Mutating a nanobody against a BrnT family toxin

Target, a BrnT family toxin from Luteibacter: MTGPRFEWDDEKARKNLSKHGITFTSAAEVFKDAWVLEEPDDRDYSEHRHIAIGVANRQTLFVVFTPRGESIRLISARKAARHEFTRYWNNRLLHA

Starting nanobody, numbered sequentially along the chain: QVQLQESGGGLVQAGGSLRVSCAASGRTLSDYANAWFRQAPGKEREFLAAMSVSGRIHYGDSVRGRFTISRDYAKNSVDLQLDGLRPEDTAVYYCAALPSFTRVIPEEGMDYWGQGTQVTVSS

In silico complex, binder last:
């Protein structure tokens, strides 16, 4: 009982891999990053979508997720844009 | 807007246990990062534990190994199990919430606070 369970729609995962080159299995590793940043998704008026910015497989990723009880539902994953990358690393260097 | 209410405080003998709970009305607490703090008279507010939206947990150094944070999704609550209580654990215990989370949870970053519940540990 050391971490959350992950779930996703398989078709969305395949589309995400095609579009962004990121598997959801790889994206889930962001949640093992001790320095992950978690924020509400500005584009989601429902308040249920959240963003995780963190490192997996030597890449800084931007992962959209929704909490589902004890599970995390992955919605999309991509490489962090430059400003997201900078925000993650500034926070980590400031507090490491 | 979320309103937070702590419960479960009381008087307990040293070495005893209590569970304090933080409930929210109108909002799902698991959509927020949640934290517990305490404040004893004449002291600064002290960080105890936090849980992120994704379920990552961090403990303050003074309580590591004795306190356990958890969520009760059915009750829409965040609980703190207080074990091995000592007289110096006597304080008002506060829950707090914020929409974002980093590894560092400073007191000044919390958007919402409960009113607190008193825990008193007698020797």

Every structure here is a model, so each effect on binding is a prediction and not a measurement.

Variant 1. Does D31->L + V53->Y + R56->W + F101->H give the binder better predicted affinity than the starting sequence has? Result: No, poorer affinity. The model finds no reliable placement. In the parent sequence, binder D31 hydrogen-bonds to target H48, and V53 in CDR2 nestles against target H50, F65 and P67. Leucine cannot make that bond and tyrosine may be too large, but no single mutation can be blamed.

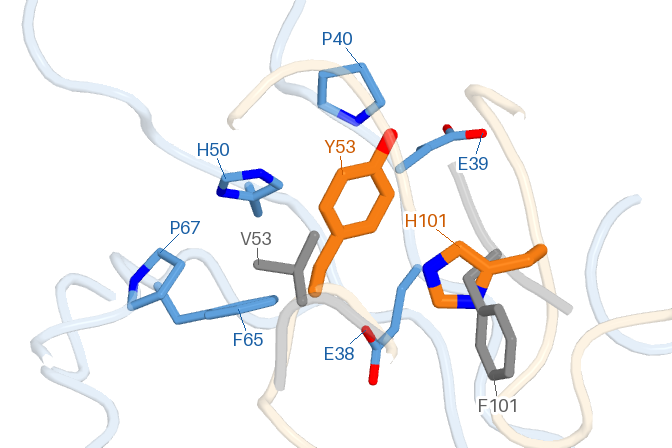
V53->Y and F101->H near target E38, H50, F65 and P67, with old side chains gray, new ones orange and target residues blue. The close-ups each come from a single predicted structure, whose polar contacts are dashed; the text goes by what most predictions agree on, which may be fewer bonds.

Variant 2. Say we engineer S52->A + S54->P + T102->N + V104->I into the binder. Predicted gain, loss, or no real change in binding? Result: A large loss. No dependable complex emerges. Both CDR2 serines hydrogen-bond to E38 on a target strand, and alanine and proline lack the hydroxyl that suits a carboxylate. Proline also removes a backbone NH.

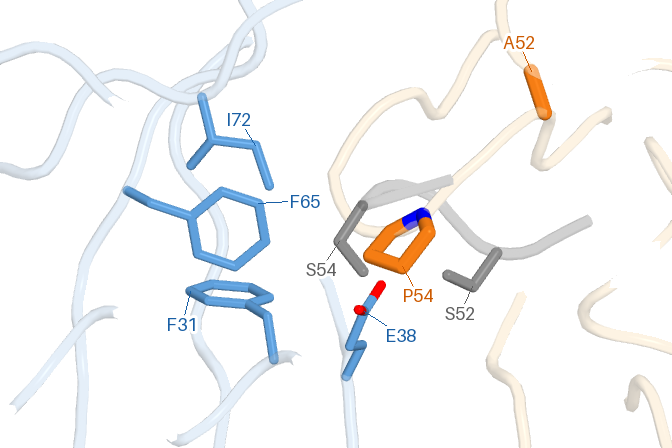
S54->P and S52->A near target F31, E38, F65 and I72.

Variant 3. After S54->N + P99->R + S100->D + V104->L, does predicted binding go down? Result: Yes, sharply. The binder's position becomes uncertain. Asparagine may crowd the space S54 occupies by target F31 and F65, while aspartate at CDR3 position 100 would face the like charge of target E39.

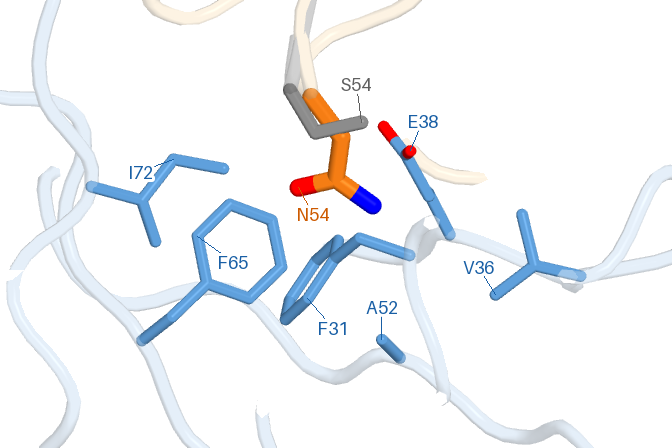
S54->N laid onto the parent's pose, near target F31, V36, E38 and F65.

Variant 4. Does R27->K + S100->H + F101->Y + R103->L improve predicted affinity over the parent sequence? Result: No, about equal affinity. Binder K27 gains a salt bridge to target E47, and H100 touches target P40 as well as E39. Y101 keeps the backbone pairing with target E38 but loses the snug contact F101 had there, and L103 takes over against target W35. Small effects may cancel, and the parent stays.

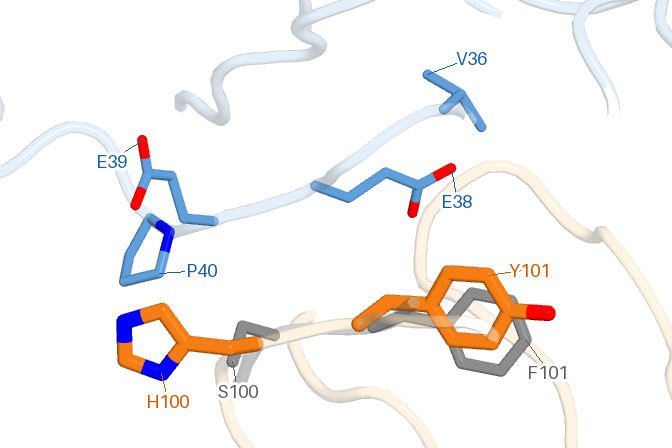
S100->H and F101->Y near target V36, E38, E39 and P40.

Variant 5. Suppose the binder receives S100->R + F101->W. Is the prediction a gain, a loss, or no real change? Result: A large gain. Where serine only touched target E39, arginine forms a salt bridge, despite lying near the positive target R87. Tryptophan keeps the backbone pairing with target E38 and spreads its larger ring onto V36. Binder R56 and T102 also gain hydrogen bonds. The two mutations share the credit, and this becomes the parent sequence.

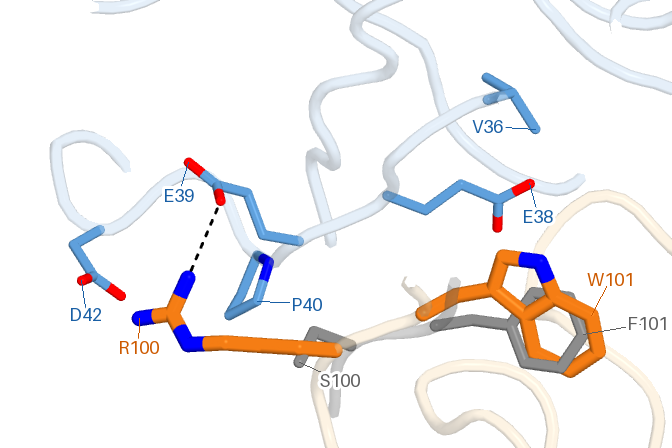
S100->R and F101->W near target V36, E38, E39 and P40.

Variant 6. With N34->M + G55->R + R103->P + V104->P in the binder, does predicted binding fall? Result: No, it rises instead. R55 reaches target E70, which glycine did not. P103 gives up arginine's hydrogen bond to target A34, but rests against W35 and V36 and bonds through its backbone to N91. P104 adds target W35 to valine's contact with H95. Prolines may stiffen CDR3 and suit these aromatic rings, while M34 has no lasting contact. Although binder R56 loses its bonds to the target K32 and D33 backbone, all four mutations carry forward.

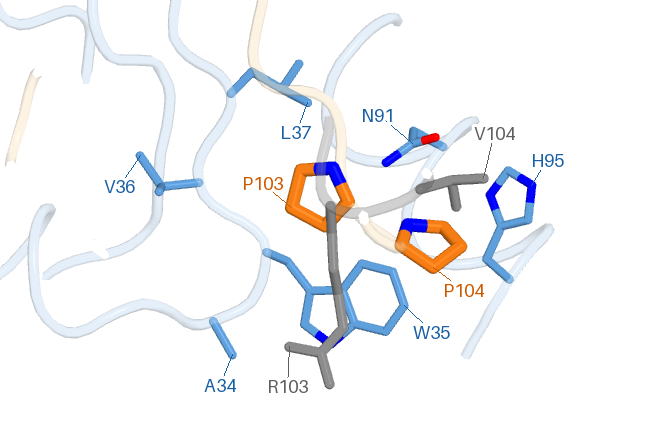
R103->P and V104->P near target W35, V36, N91 and H95.

Variant 7. Is S54->L + R55->I expected to give the binder better affinity than the parent sequence has? Result: No, much poorer affinity. L54 touches more of the target, adding V36 and I72, but loses the side-chain hydrogen bond to E38. I55 trades target E70 for P4. Extra hydrophobic contact apparently cannot replace these polar partnerships.

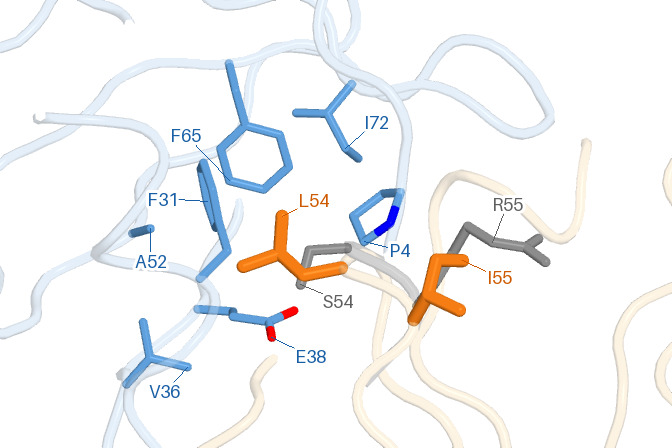
S54->L and R55->I near target P4, F31, V36, E38 and I72.

Variant 8. Say we put V53->L + T102->Y into the binder. Predicted gain, loss, or no real change? Result: A large loss. L53 leaves target P67 and leans toward E38 and E39. Y102 keeps threonine's contact with target L37 and adds hydrogen bonds to E39 and R87, but the salt bridge from binder R100 disappears. The larger side chains may disturb an already close fit.

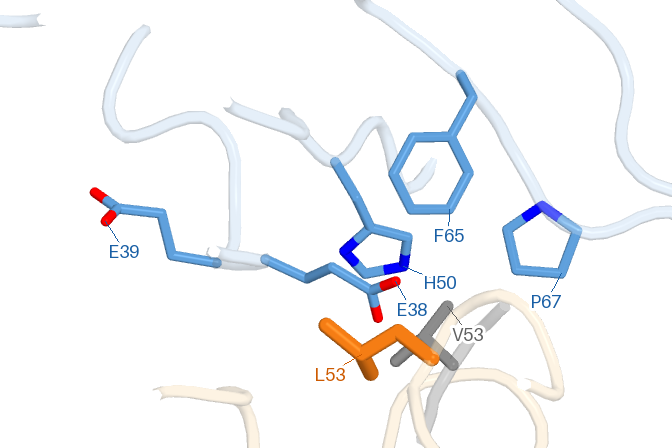
V53->L near target E38, E39, H50, F65 and P67.

Variant 9. Does modelled binding drop after the binder mutations T28->S + S54->D + P99->L + P103->G? Result: Yes, steeply. The model cannot settle on an arrangement. Aspartate at 54 would put a negative charge beside target E38, and glycine at 103 removes the ring that lay against target W35. Either could contribute.

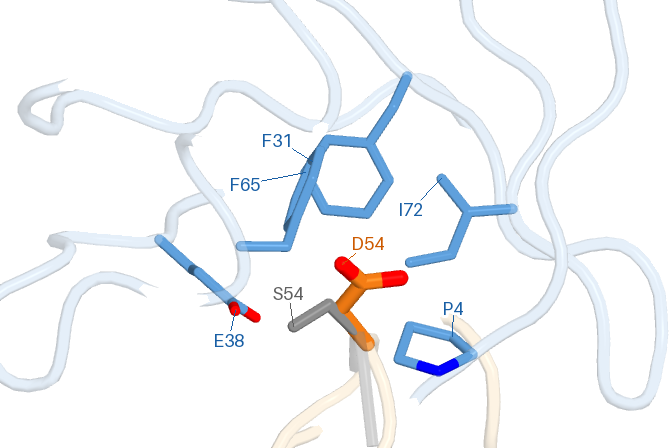
S54->D laid onto the parent's pose, near target F31, E38, F65 and I72.

Variant 10. Does R100->K + W101->F raise the binder's predicted affinity above the parent's? Result: No, poorer affinity. Lysine preserves the salt bridge to target E39. Phenylalanine preserves the backbone pairing with target E38 but no longer presses against that residue, and binder R56 loses a bond to the target F31 backbone. The smaller ring is a plausible cause, though it is not tested alone.

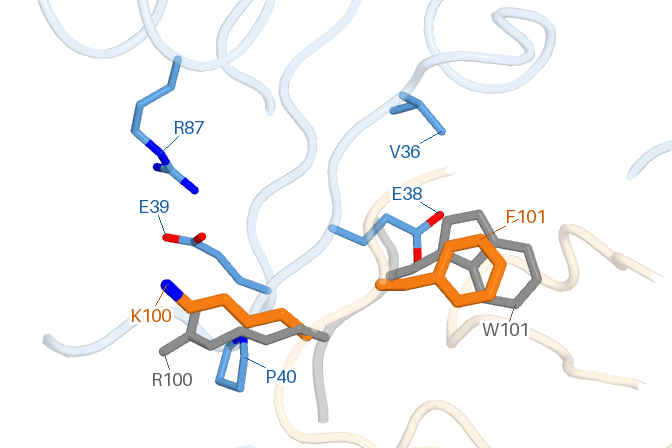
R100->K and W101->F near target V36, E38, E39 and R87.

Variant 11. Imagine P99->I + R100->I + W101->H + P103->L in the binder. Is binding predicted to gain, lose, or hold? Result: A large loss. I99 still meets target P40, and H101 even adds a hydrogen bond to target E38. However, I100 cannot form a salt bridge with target E39, and L103 only grazes W35 and loses the bond to N91. The new bond does not appear to offset the weaker CDR3 fit.

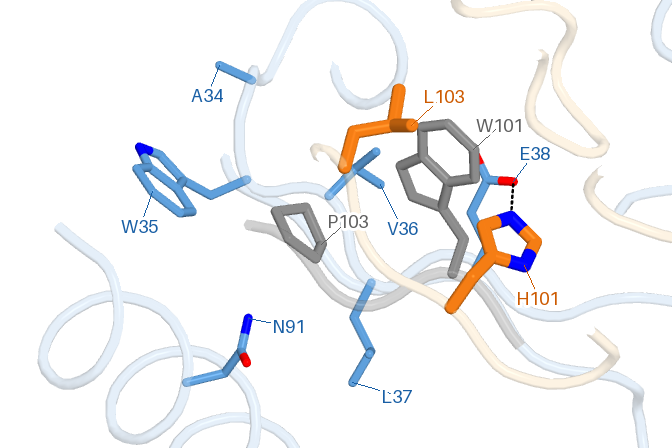
P103->L and W101->H near target A34, W35, E38 and N91.

Variant 12. After S30->N + V53->N + R56->N + W101->A in the binder, does predicted binding go down? Result: Yes, a long way. No trustworthy pose remains. N53 would put a polar amide against target F65 and P67, and A101 removes the ring beside target E38, both plausible costs.

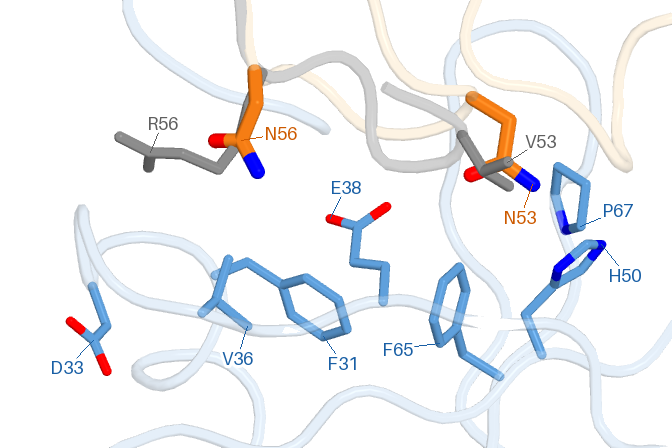
R56->N and V53->N laid onto the parent's pose, near target F31, D33, F65 and P67.

Variant 13. Does S54->Y + R55->K + R100->Q + P103->E give the binder better computed affinity than the parent sequence? Result: No, far poorer affinity. The modelled docking is unreliable. Tyrosine probably overfills the serine's site by target F31 and F65, glutamine gives up the charge pairing with target E39, and glutamate brings acid toward an acidic surface.

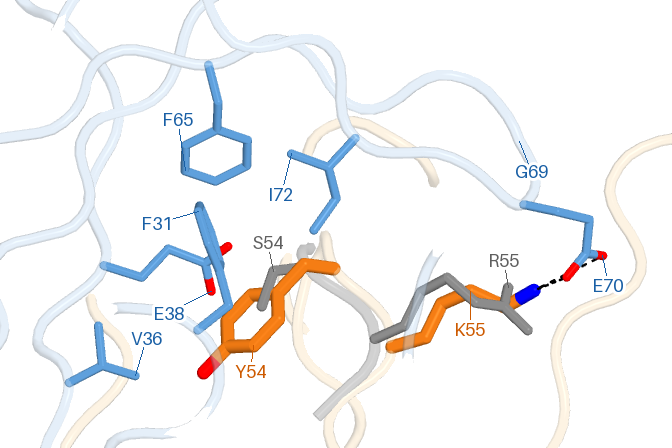
S54->Y and R55->K near target F31, E38, F65 and E70.

Variant 14. Say we build S30->Q + S52->V into the binder. Predicted gain, loss, or no real change? Result: A loss. Q30 touches target P67 just as serine did. V52 sits against target E38 without serine's hydrogen bond, and binder W101 loses its close contact with E38. This suggests that the hydroxyl at 52 matters.

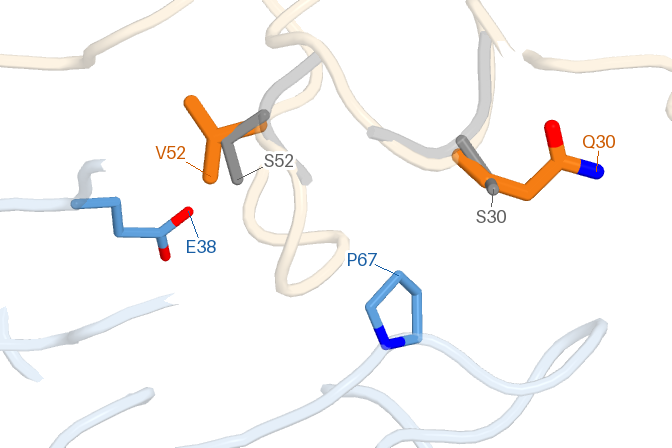
S52->V and S30->Q near target E38 and P67.

Variant 15. With D31->N + W101->N in the binder, does expected binding weaken? Result: Yes, greatly. The model gives no credible placement. In the parent, D31 in CDR1 hydrogen-bonds to target H48 and H50, and W101 covers target E38. Asparagine removes the charge from one and the broad ring from the other, and this pair alone cannot separate the effects.

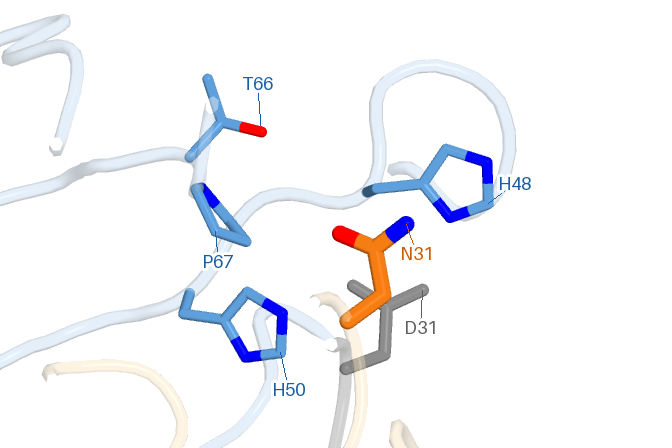
D31->N near target H48, H50 and P67.

Variant 16. Does D31->N + R56->K + P99->Y + T102->S give the binder better predicted affinity than the parent sequence has? Result: Yes, better affinity. N31 lets go of target H48 and bonds to H50 through its backbone, while neighboring binder Y32 gains a bond to target E47. K56 keeps arginine's bond to the target F31 backbone, adds one to the D33 backbone, and touches V36 in place of A34. Y99 stays against target P40, and S102 swaps contact with target L37 for a hydrogen bond to N91. All four mutations carry forward. Since N31 is tolerated here, W101->N is the likelier problem in variant 15.

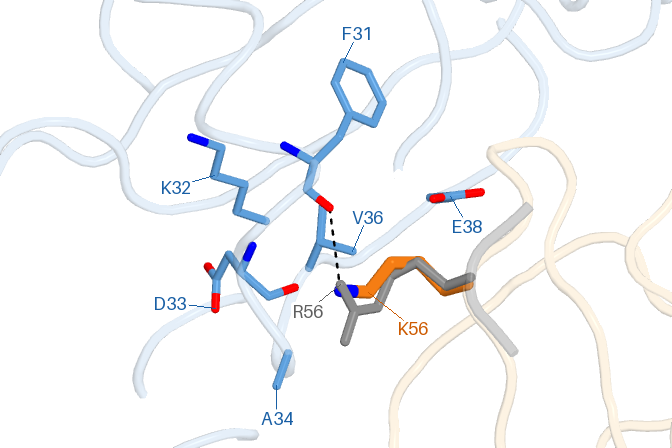
R56->K near target F31, D33, A34 and V36.

Variant 17. Suppose we introduce N31->D + R55->G + R100->I + P103->R into the binder. Predicted gain, loss, or no real change? Result: No real change. G55 loses target E70, I100 loses the E39 salt bridge, and binder Y32 and S102 lose their hydrogen bonds. In exchange, D31 regains target H48, and R103 bonds to the target A34 backbone while retaining W35 and N91. These may balance, so the salt bridge looks dispensable in this setting. The parent stays.

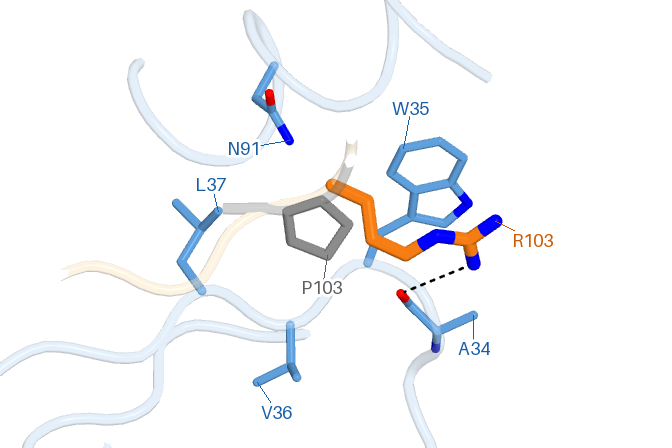
P103->R near target A34, W35, V36 and N91.

Variant 18. After T28->S + N31->D + K56->F + W101->F in the binder, does predicted binding decline? Result: Yes, it declines. Position 28 stays off the target, and D31 regains target H48 while binder Y32 loses E47. F56 lies against target D33 and A34 but cannot donate lysine's hydrogen bonds. F101 again loses close contact with target E38, echoing variant 10.

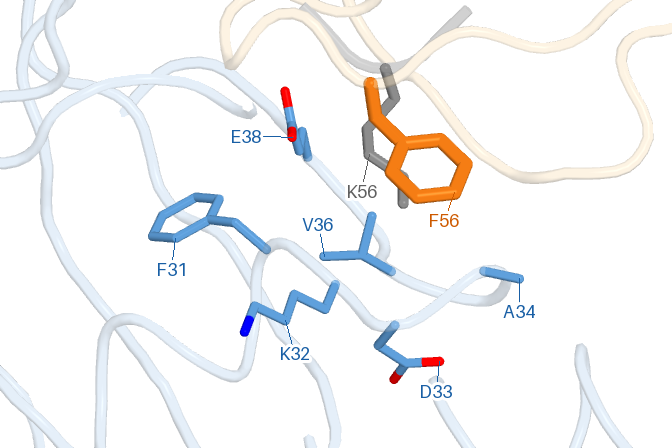
K56->F near target F31, D33, A34 and V36.

Variant 19. Does S52->D + R55->Y + K56->Y + S102->I improve the binder's predicted affinity over the parent sequence? Result: No, much poorer affinity. The complex cannot be modelled with confidence. D52 would likely repel target E38, the tyrosines remove positive charge near target E70 and D33, and I102 cannot make serine's bond to target N91.

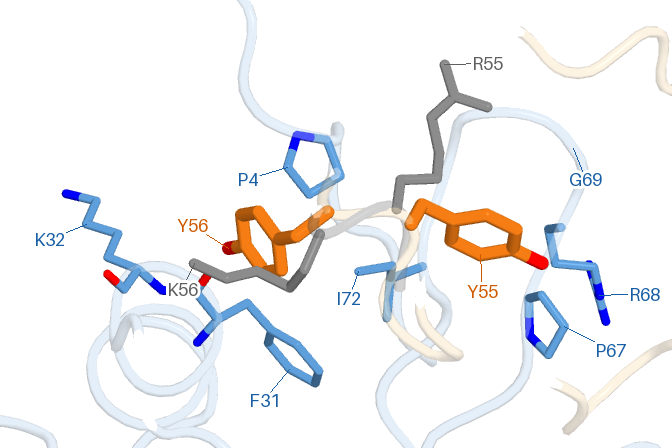
R55->Y and K56->Y laid onto the parent's pose, near target F31, K32, P67 and G69.

The best design is variant 16, which includes the mutations of variants 5 and 6 and is predicted to bind far better than the start: QVQLQESGGGLVQAGGSLRVSCAASGRTLSNYAMAWFRQAPGKEREFLAAMSVSRKIHYGDSVRGRFTISRDYAKNSVDLQLDGLRPEDTAVYYCAALYRWSPPIPEEGMDYWGQGTQVTVSS

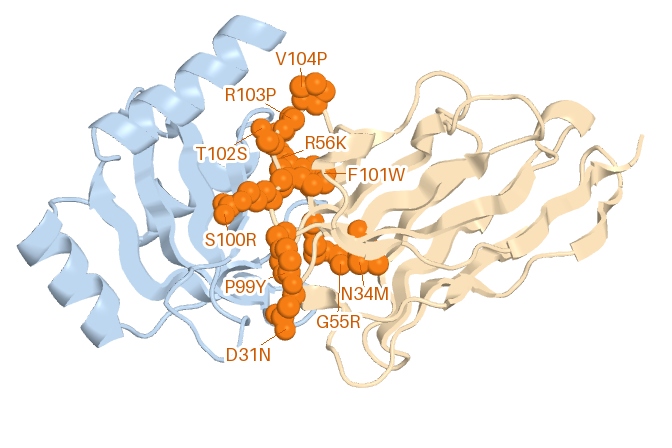
The whole final complex, with the target pale blue, the binder pale orange and side chains that differ from the start as orange spheres.

The predictions favor a binder built around target E38. In CDR2, that means small hydroxyl side chains at 52 and 54 to hydrogen-bond with it, and a compact valine at 53 against target H50, F65 and P67. Every variant that changes one of these positions fares worse, though always alongside other mutations. In CDR3, position 101 pairs its backbone with target E38, and tryptophan is the favored side chain.

Around this core, the models favor positive residues: binder R100 by target E39, R55 by target E70, and K56 donating hydrogen bonds to the target backbone at F31 and D33. The first two can be given up when other changes accompany them. Binder S102 suits target N91, prolines at 103 and 104 suit target W35 and H95, and arginine also appears workable at 103. Framework Y73, never mutated, rests against target G69 and E70.

The predictions argue against acidic residues facing target E38 or E39, extra bulk at binder positions 52 to 54, a smaller side chain at 101, and trading hydrogen bonds to E38 for hydrophobic contact.